Mutations in a minibinder designed against ribosome maturation factor RimM

The target was the bacterial ribosome maturation factor RimM.

Target sequence: MEQSLCPIGKVVKPHGVMGKIKVVYFGESLDRFPLHQKIFIKDSLGRPESYEVLEVILQPPRLILRLKGIERVEETEGLIGKEIFIRKEDLPEPQEGEYYWFEILGMAVETERGRRIGTVKEIFPTGANDVYVVQGKRGEIFLPATGEVVQSIDRQRRVIRVVRMEGLWEDEDEI

Starting binder sequence: MAKVLRGKNMTFIFFYSKKEDLWHVYKFIRDKDEPRVYGSILFKATKEEVEEIIEEAKKLVEEDQ

Co-folded model of the target and the binder:
């Protein structure tokens, strides 16, 4: 049962007074958030409760969702800060070169020469490209996920290779 | 070429894109009570514009220590 649910977003705050919610999407393409699908948000006891998505409004880098049966802002209070899950079989297939955040989180980050600089611990969307927050030995390193910075992502080895970019990280960050 | 200015909850990233000949400026603000909830903005600036933005960002970051 747990293997059938994948995290795809997180409720950030209410949107308006009619029960809509503002959501962070854990994927690269906002327009791929499933409309008319069942999603799940865990209750206070950790049990998943299903909701039907009736409307998705793009507001980069966020989404606004309307859920069936949630019609007033007061009804959203218990949802704030909670993750949104979908059944694995309902998960949209990412396009070529696109990744869900759960795929990227935890990957090692290496230089072109194979030296380790850290592990991805967070991802910040911006409405265009994401920014990978890498936990290094000297603190956080912020890497824009663009072709000028990210050379390749190896799913099998779980390694992100980055181009040397002065100012983003220093020689002292390398292991 | 890049520059990162980091405060307690606020971070600016200045990244020069050679392809566009523009600076990409990222601003992130984490919620104090829920660090995984944040605001984010990306905008672009010319070389002339970015110097003033960097100086303003330094002040904001220093106040966010």
């Amino acid at each position: 049962m747990e293997q059938s649910l994948c995290p795809i977003g997180k409720v950030v705050k209410p949107h308006g007074v009619m029960g809509k919610i503002k959501v962070v999407y854990f994927g690269e393409s906002l327009d791929r958030f499933p409309l008319h699908q069942k999603i799940f948000i865990k209750d206070s006891l950790g049990r998943p409760e299903s909701y039907e998505v009736l409307e998705v409004i793009l507001q980069p880098p966020r989404l606004i969702l309307r859920l069936k049966g949630i019609e007033r802002v007061e009804e959203t209070e218990g949802l704030i800060g909670k993750e949104i899950f979908i059944r694995k079989e309902d998960l949209p297939e990412p396009q070529e070169g696109e990744y869900y955040w759960f795929e990227i989180l935890g990957m090692a980050v290496e230089t072109e020469r194979g030296r380790r600089i850290g592990t991805v611990k967070e991802i910040f969307p911006t409405g265009a490209n994401d920014v990978y927050v890498v936990q290094g030995k000297r603190g956080e390193i912020f890497l824009p996920a663009t072709g000028e910075v990210v050379q390749s992502i190896d799913r099998q080895r779980r390694v992100i290779r980055v181009v040397r970019m002065e100012g983003l990280w220093e020689d002292e960050d390398e292991i | 070429m890049a520059k990162v200015l980091r405060g307690k909850n606020m971070t600016f990233i200045f990244f020069y894109s050679k392809k566009e000949d523009l600076w990409h400026v990222y601003k992130f603000i984490r919620d104090k009570d829920e660090p995984r909830v944040y605001g984010s903005i990306l905008f672009k600036a010319t070389k002339e514009e970015v110097e003033e933005i960097i100086e303003e960002a330094k002040k904001l970051v220093e106040e966010d220590q």

Every structure and binding outcome described here was predicted computationally, and none was measured.

Under the E34D variant, interaction with the target was predicted to be essentially unaffected. E34, in a binder loop, had formed a salt bridge with target K10, whereas the shorter aspartate found no stable partner. This bridge appeared to contribute little, and the starting design remained the parent sequence.

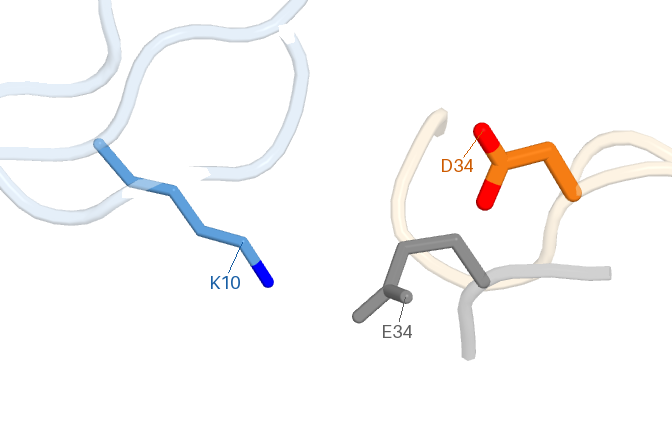
E34D beside target K10, with the old side chain in gray, the new one in orange and target residues in blue. Each close-up shows one of several predicted models, with close polar atoms joined by dashes; some don't hold up in repeat predictions, and the text doesn't count them.

P35M, in the same loop, was a predicted loss for binding and was discarded. The proline had only grazed target E122, while methionine lay against target F124 and F142. Elsewhere, binder V4 left F142, binder S40 lost its hydrogen bond to the backbone of target P125, and binder R30 came near the like-charged target K121. These disturbances may have outweighed the added hydrophobic contact.

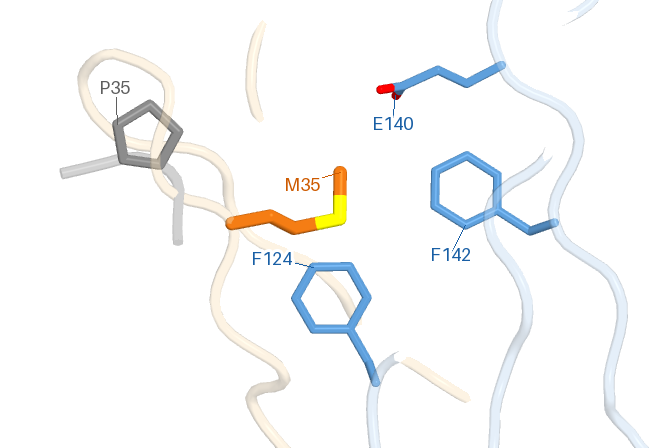
P35M with target F124, E140 and F142, the old binder superimposed on the new pose.

The K19Y form of the binder was expected to grip the target about as tightly as the parent sequence. The loop lysine had made marginal contact with target E148, and the tyrosine rested against it. Binder R6 also traded its salt bridge with target E140 for a hydrogen bond to that residue's backbone. With no evident net benefit, the mutation was not kept.

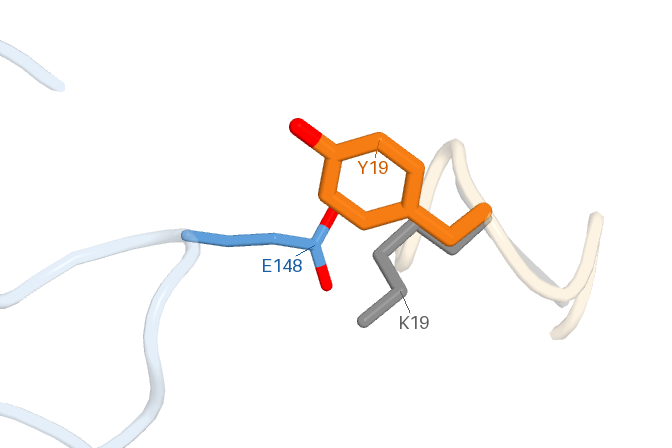
K19Y next to target E148.

The predicted outcome of Y26R with P35Q for engagement of the target was a loss. Y26, in the binder's third strand, had lain against target T126, V131 and P144 and hydrogen-bonded to N129. The variant could not be placed on the target with confidence, so its contacts were uninterpretable. A charge may suit this largely nonpolar patch poorly, but removal of the loop proline could also have been responsible. Neither mutation was retained.

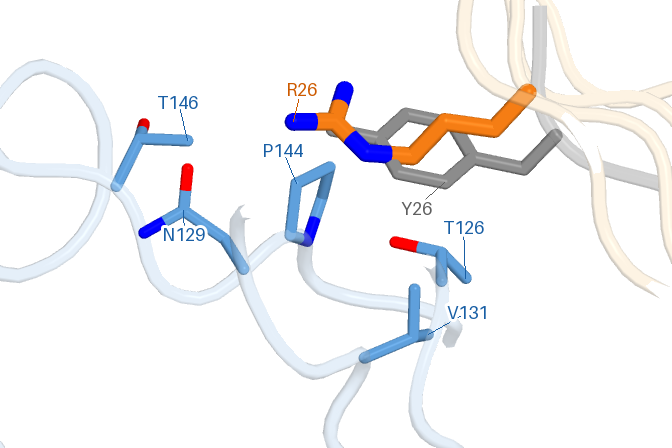
Y26R with target T126, N129, V131, P144 and T146.

With K18V, the modelled interaction was neither favoured nor disfavoured. This loop position hydrogen-bonded to target E148 through its backbone, which valine did as well as lysine, plausibly explaining the tolerance. The bridge between binder E34 and target K10 also disappeared, and the parent sequence was left unchanged.

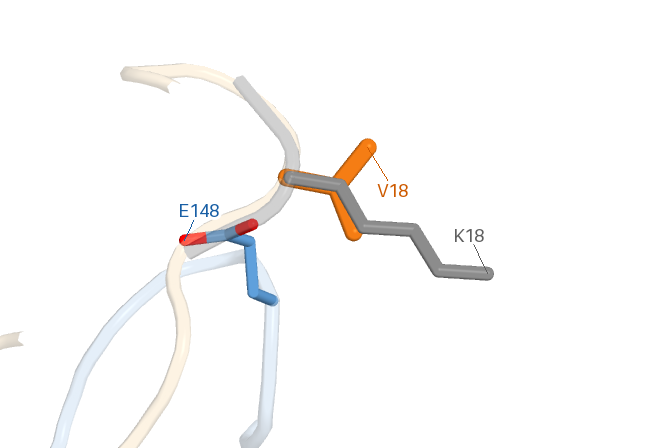
K18V alongside target E148.

E34K together with R36A made little difference to predicted binding. The two loop mutations removed the salt bridges from binder E34 to target K10 and from binder R36 to target E83. K34 had no persistent contact, and A36 settled against target V12. Both charge pairs seemed dispensable in this background, and the variant was not taken further.

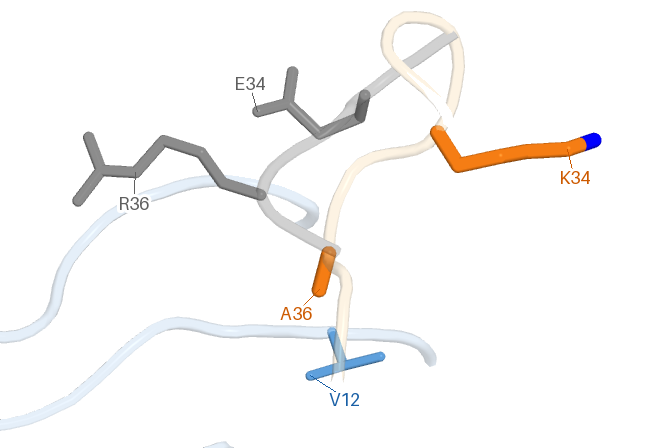
R36A and E34K with target V12, the old binder superimposed on the new pose.

The F28L binder was predicted to hold the target more tightly. In the third strand, phenylalanine had contacted target F124, T126 and V131. Leucine kept F124 and V131 but reached F142 instead of T126, and neighbouring binder Y26 came to rest against target N129. A smaller, branched hydrophobic side chain may have fitted better between the two target rings. The gain came even though binder V4 lost F142 and binder R6 exchanged its E140 salt bridge for a hydrogen bond to the target backbone. F28L was carried into the parent sequence.

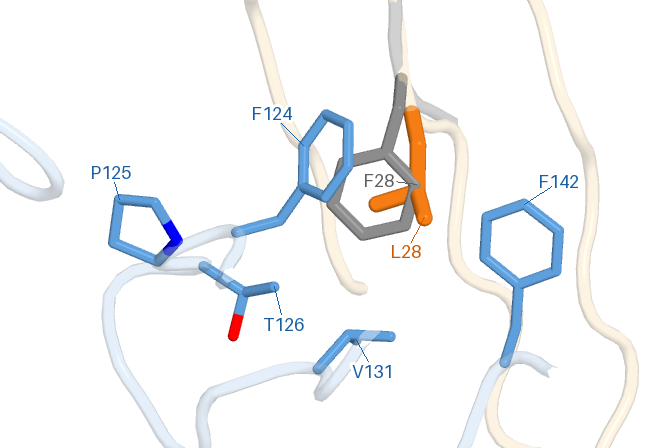
F28L among target F124, P125, T126, V131 and F142.

For L42S, the computed effect on engagement of the target was an improvement. The leucine, in the fourth strand, had only brushed the target loop residues T126, A128 and N129. Serine hydrogen-bonded to both the backbone and the side chain of T126, and the two main chains also bonded to each other there. A small hydroxyl-bearing residue probably let the strand approach this polar loop more closely. L42S joined F28L in the parent sequence.

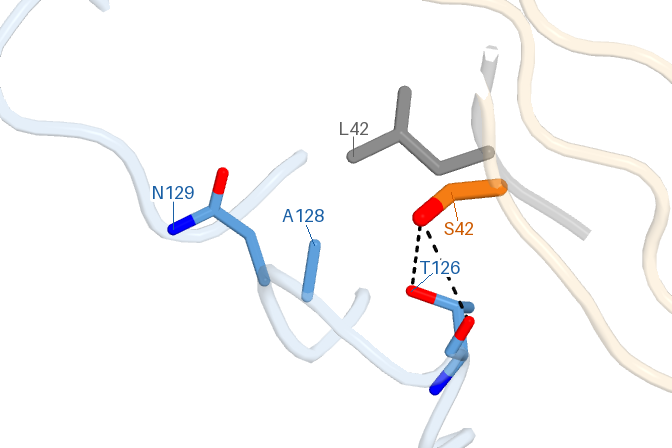
L42S beside target T126, A128 and N129.

Under the variant combining S17I and R30Q, the predicted interaction was strongly disfavoured. S17, in the second strand, had hydrogen-bonded to target E148. Isoleucine could not, and the backbone hydrogen bonds from binder K18 and K19 to E148 vanished as well. In the loop after the third strand, Q30 still lay on target F124, but the arginine's salt bridges to E122 and E140 gave way to a hydrogen bond with E122. Two acidic sites were thus affected at once, and their shares of the loss could not be separated. Both mutations were rejected.

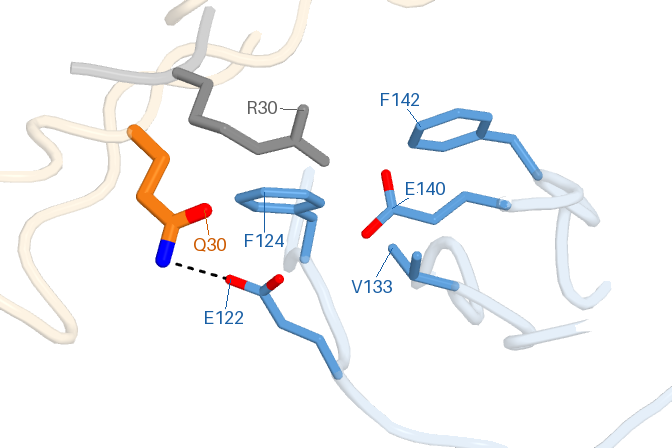
R30Q with target E122, F124, V133, E140 and F142.

S17H on its own counted as a loss for predicted binding. Histidine preserved a hydrogen bond to target E148 and also leaned against it, yet the backbone bonds from binder K18 and K19 were again broken. Because isoleucine and histidine shared this effect, the likely requirement at position 17 was a side chain small enough to let E148 reach the loop backbone. Serine was retained.

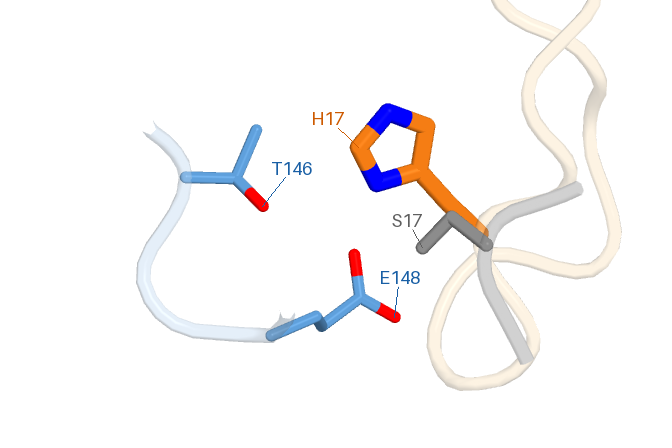
S17H near target T146 and E148.

The M1R form was modelled as gripping the target about as firmly as the parent sequence. Methionine and arginine alike made only glancing contact with target M165 and E166, so the new charge gained no salt bridge at the binder's N terminus. A distant backbone hydrogen bond from binder Y38 to target R62 was lost without apparent cost. The mutation was not adopted.

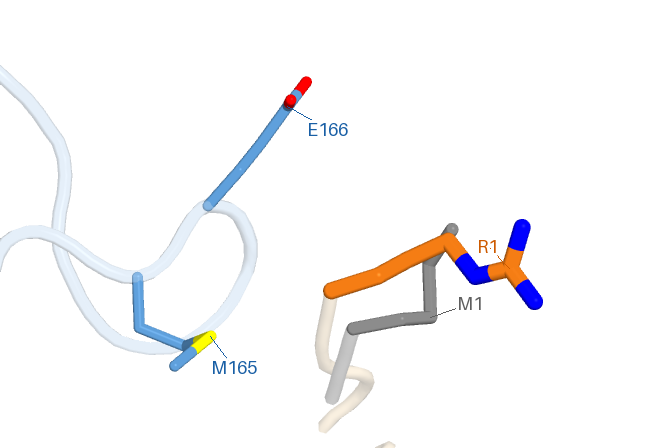
M1R beside target M165 and E166.

I41S brought no appreciable change in predicted engagement. Both side chains at this fourth-strand position scarcely reached target T126. Unlike serine at position 42, S41 made no hydrogen bonds to the target, perhaps because adjacent side chains in a strand point in opposite directions. The parent sequence kept I41.

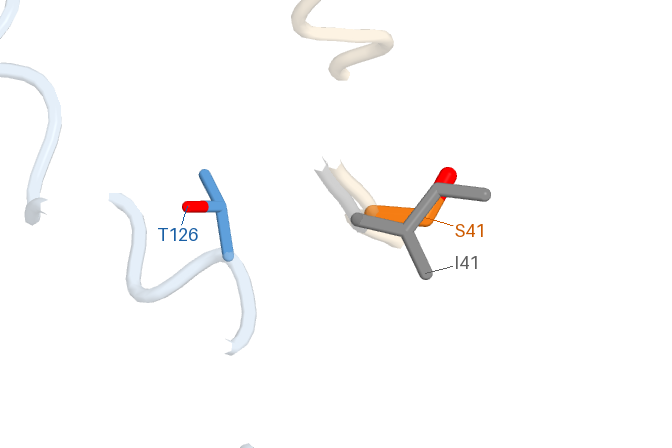
I41S near target T126.

Under F15Y, interaction with the target was expected to remain much the same. F15, in the second strand, had nestled against target E148, V149 and M165. Tyrosine maintained these contacts, added P144 and T146, and hydrogen-bonded to T146 and E148. The richer contacts did not account for the flat result, although the cost of removing water from the hydroxyl may have offset its bonds. F15 was kept.

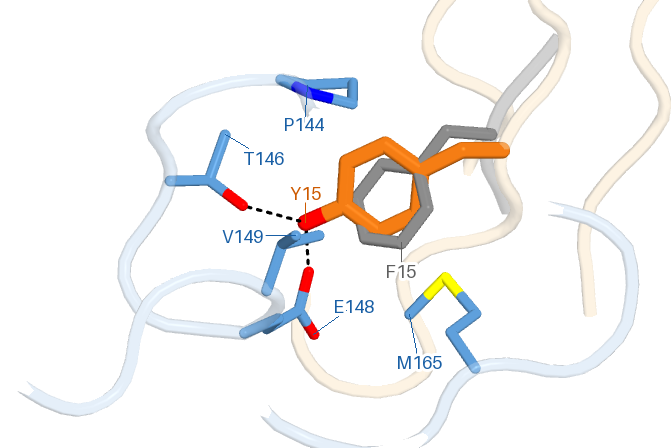
F15Y among target P144, T146, E148, V149 and M165.

E34K paired with Y38A was close to neutral for predicted binding. Position 34 once more lost its bridge to target K10. In the fourth strand, Y38 had rested on target R62 and hydrogen-bonded to it through the backbone, while alanine hardly met it. These contacts appeared nonessential in this parent sequence, which was left as it was.

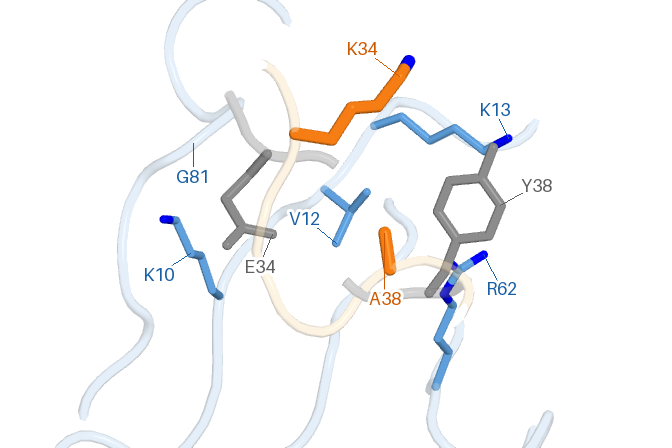
Y38A and E34K with target K10, V12, K13, R62 and G81.

The binder carrying K19E and V37E was predicted to grip the target more tightly. E19 preserved the backbone hydrogen bond and packing with target E148, despite bringing like charges together. In the fourth strand, V37 had contacted target V24, whereas E37 only skimmed F124. Elsewhere, binder V4, F15 and Y26 gained contact with target F142, P144 and N129, respectively, while binder I13 and L28 left V131 and binder A2 lost its main-chain bond to E166. Neither glutamate's own contacts explained the gain, which may have reflected a shift in how the binder sat. Both mutations entered the parent sequence.

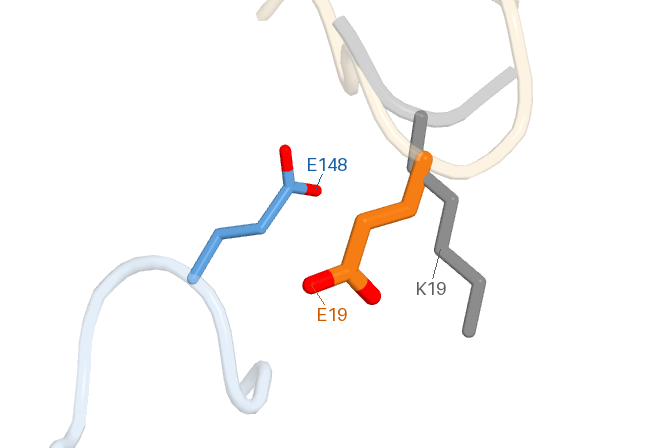
K19E next to target E148.

The computed outcome of E37L for engagement of the target was a large loss. Glutamate had been at the fringe of target F124, and leucine was equally marginal at R62. However, binder Y26 no longer packed against target N129, R30 left F142 and Y38 left P61, although A2 recovered its bond to E166 and L28 its contact with V131. Position 37 thus seemed to influence the overall fit, by a mechanism its direct contacts did not reveal. E37 was retained.

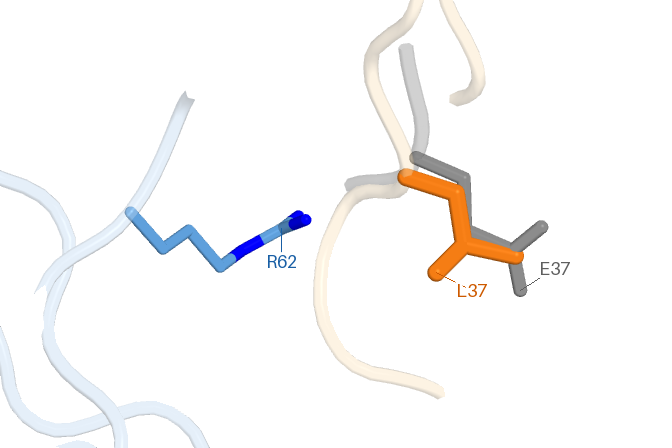
E37L near target R62.

Under V4T with the reversion E19K, the predicted interaction was largely unaffected. In the first strand, threonine gave up valine's packing on target F142 for hydrogen bonds to the backbone of G167, possibly an even trade. K19 kept the backbone bond to target E148 without the charge repulsion. The result hinted that E37 mattered more than E19 in the earlier pair, although V4T could have masked an effect. The parent sequence did not change.

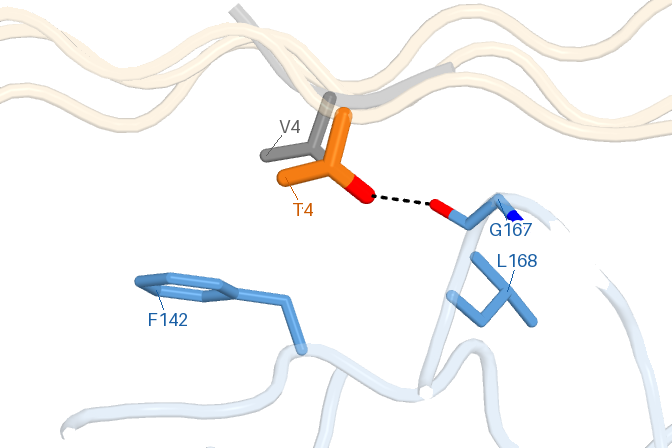
V4T with target F142, G167 and L168.

Y26L was predicted to be a setback for binding and was not kept. Tyrosine had spanned target T126, N129, V131 and P144 and hydrogen-bonded to N129, whereas leucine reached only T126. Binder F15 also lost contact with target E148 and V149, and binder V4 with F142. Together with the earlier variant containing Y26R, this suggested that the site needed a broad ring with a polar tip, which neither replacement supplied.

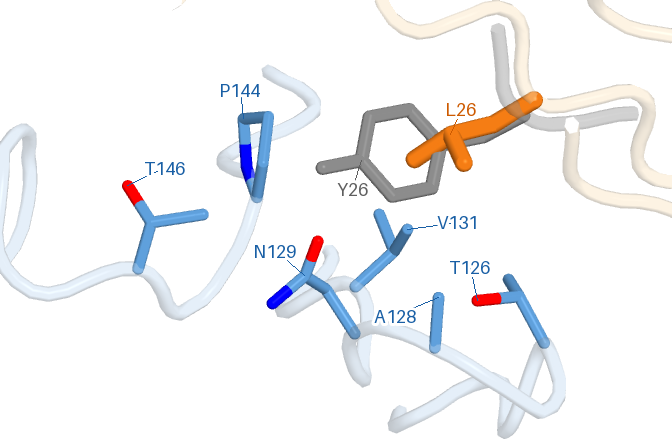
Y26L among target T126, A128, N129, V131, P144 and T146.

The best design overall carried K19E, F28L, V37E and L42S. Its predicted binding was far better than that of the starting design, and its interface was modelled with confidence.

Final binder sequence: MAKVLRGKNMTFIFFYSKEEDLWHVYKLIRDKDEPREYGSISFKATKEEVEEIIEEAKKLVEEDQ

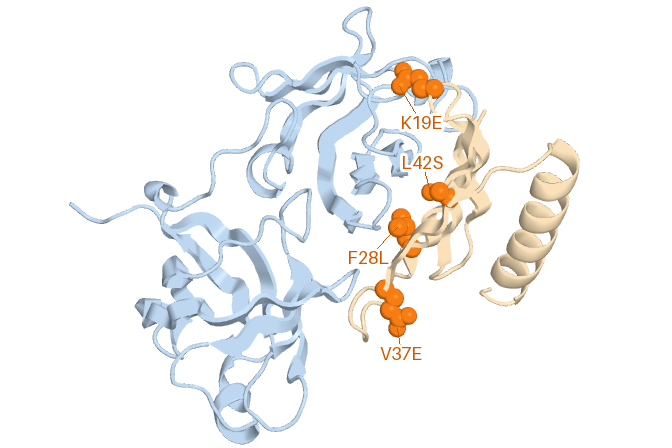
The whole final complex, with the target in pale blue, the binder in pale orange and side chains differing from the start as orange spheres.

Taken together, the predictions favoured a binder sheet that covered the target's hydrophobic surface and hydrogen-bonded along its edges. Binder V4, T11, I13 and L28 gathered on target F142, with L28 also meeting F124, and leucine was preferred to phenylalanine at position 28. Position 26 favoured tyrosine, which linked target V131 and P144 to the T126–N129 loop, and position 15 accepted either phenylalanine or tyrosine against V149 and M165.

At the edges, the predictions favoured serine at binder position 17, leaving target E148 free to bond to the backbone of positions 18 and 19, whose side chains were more interchangeable. Serine was also preferred to leucine at position 42, although in the final model it was binder S40 that hydrogen-bonded to the target backbone at T126 and A128. Binder R6, R30 and R36 supplied positive charge to target E122 and E140, though none was tested alone. Glutamate was favoured at position 37 for reasons that remained unclear, while the mutations tried at positions 1, 34 and 41 mattered little. The predictions argued against bulk at position 17, loss of the ring at 26, replacement of the proline at 35 and leucine at 37, and added contacts alone did not reliably signal a better design.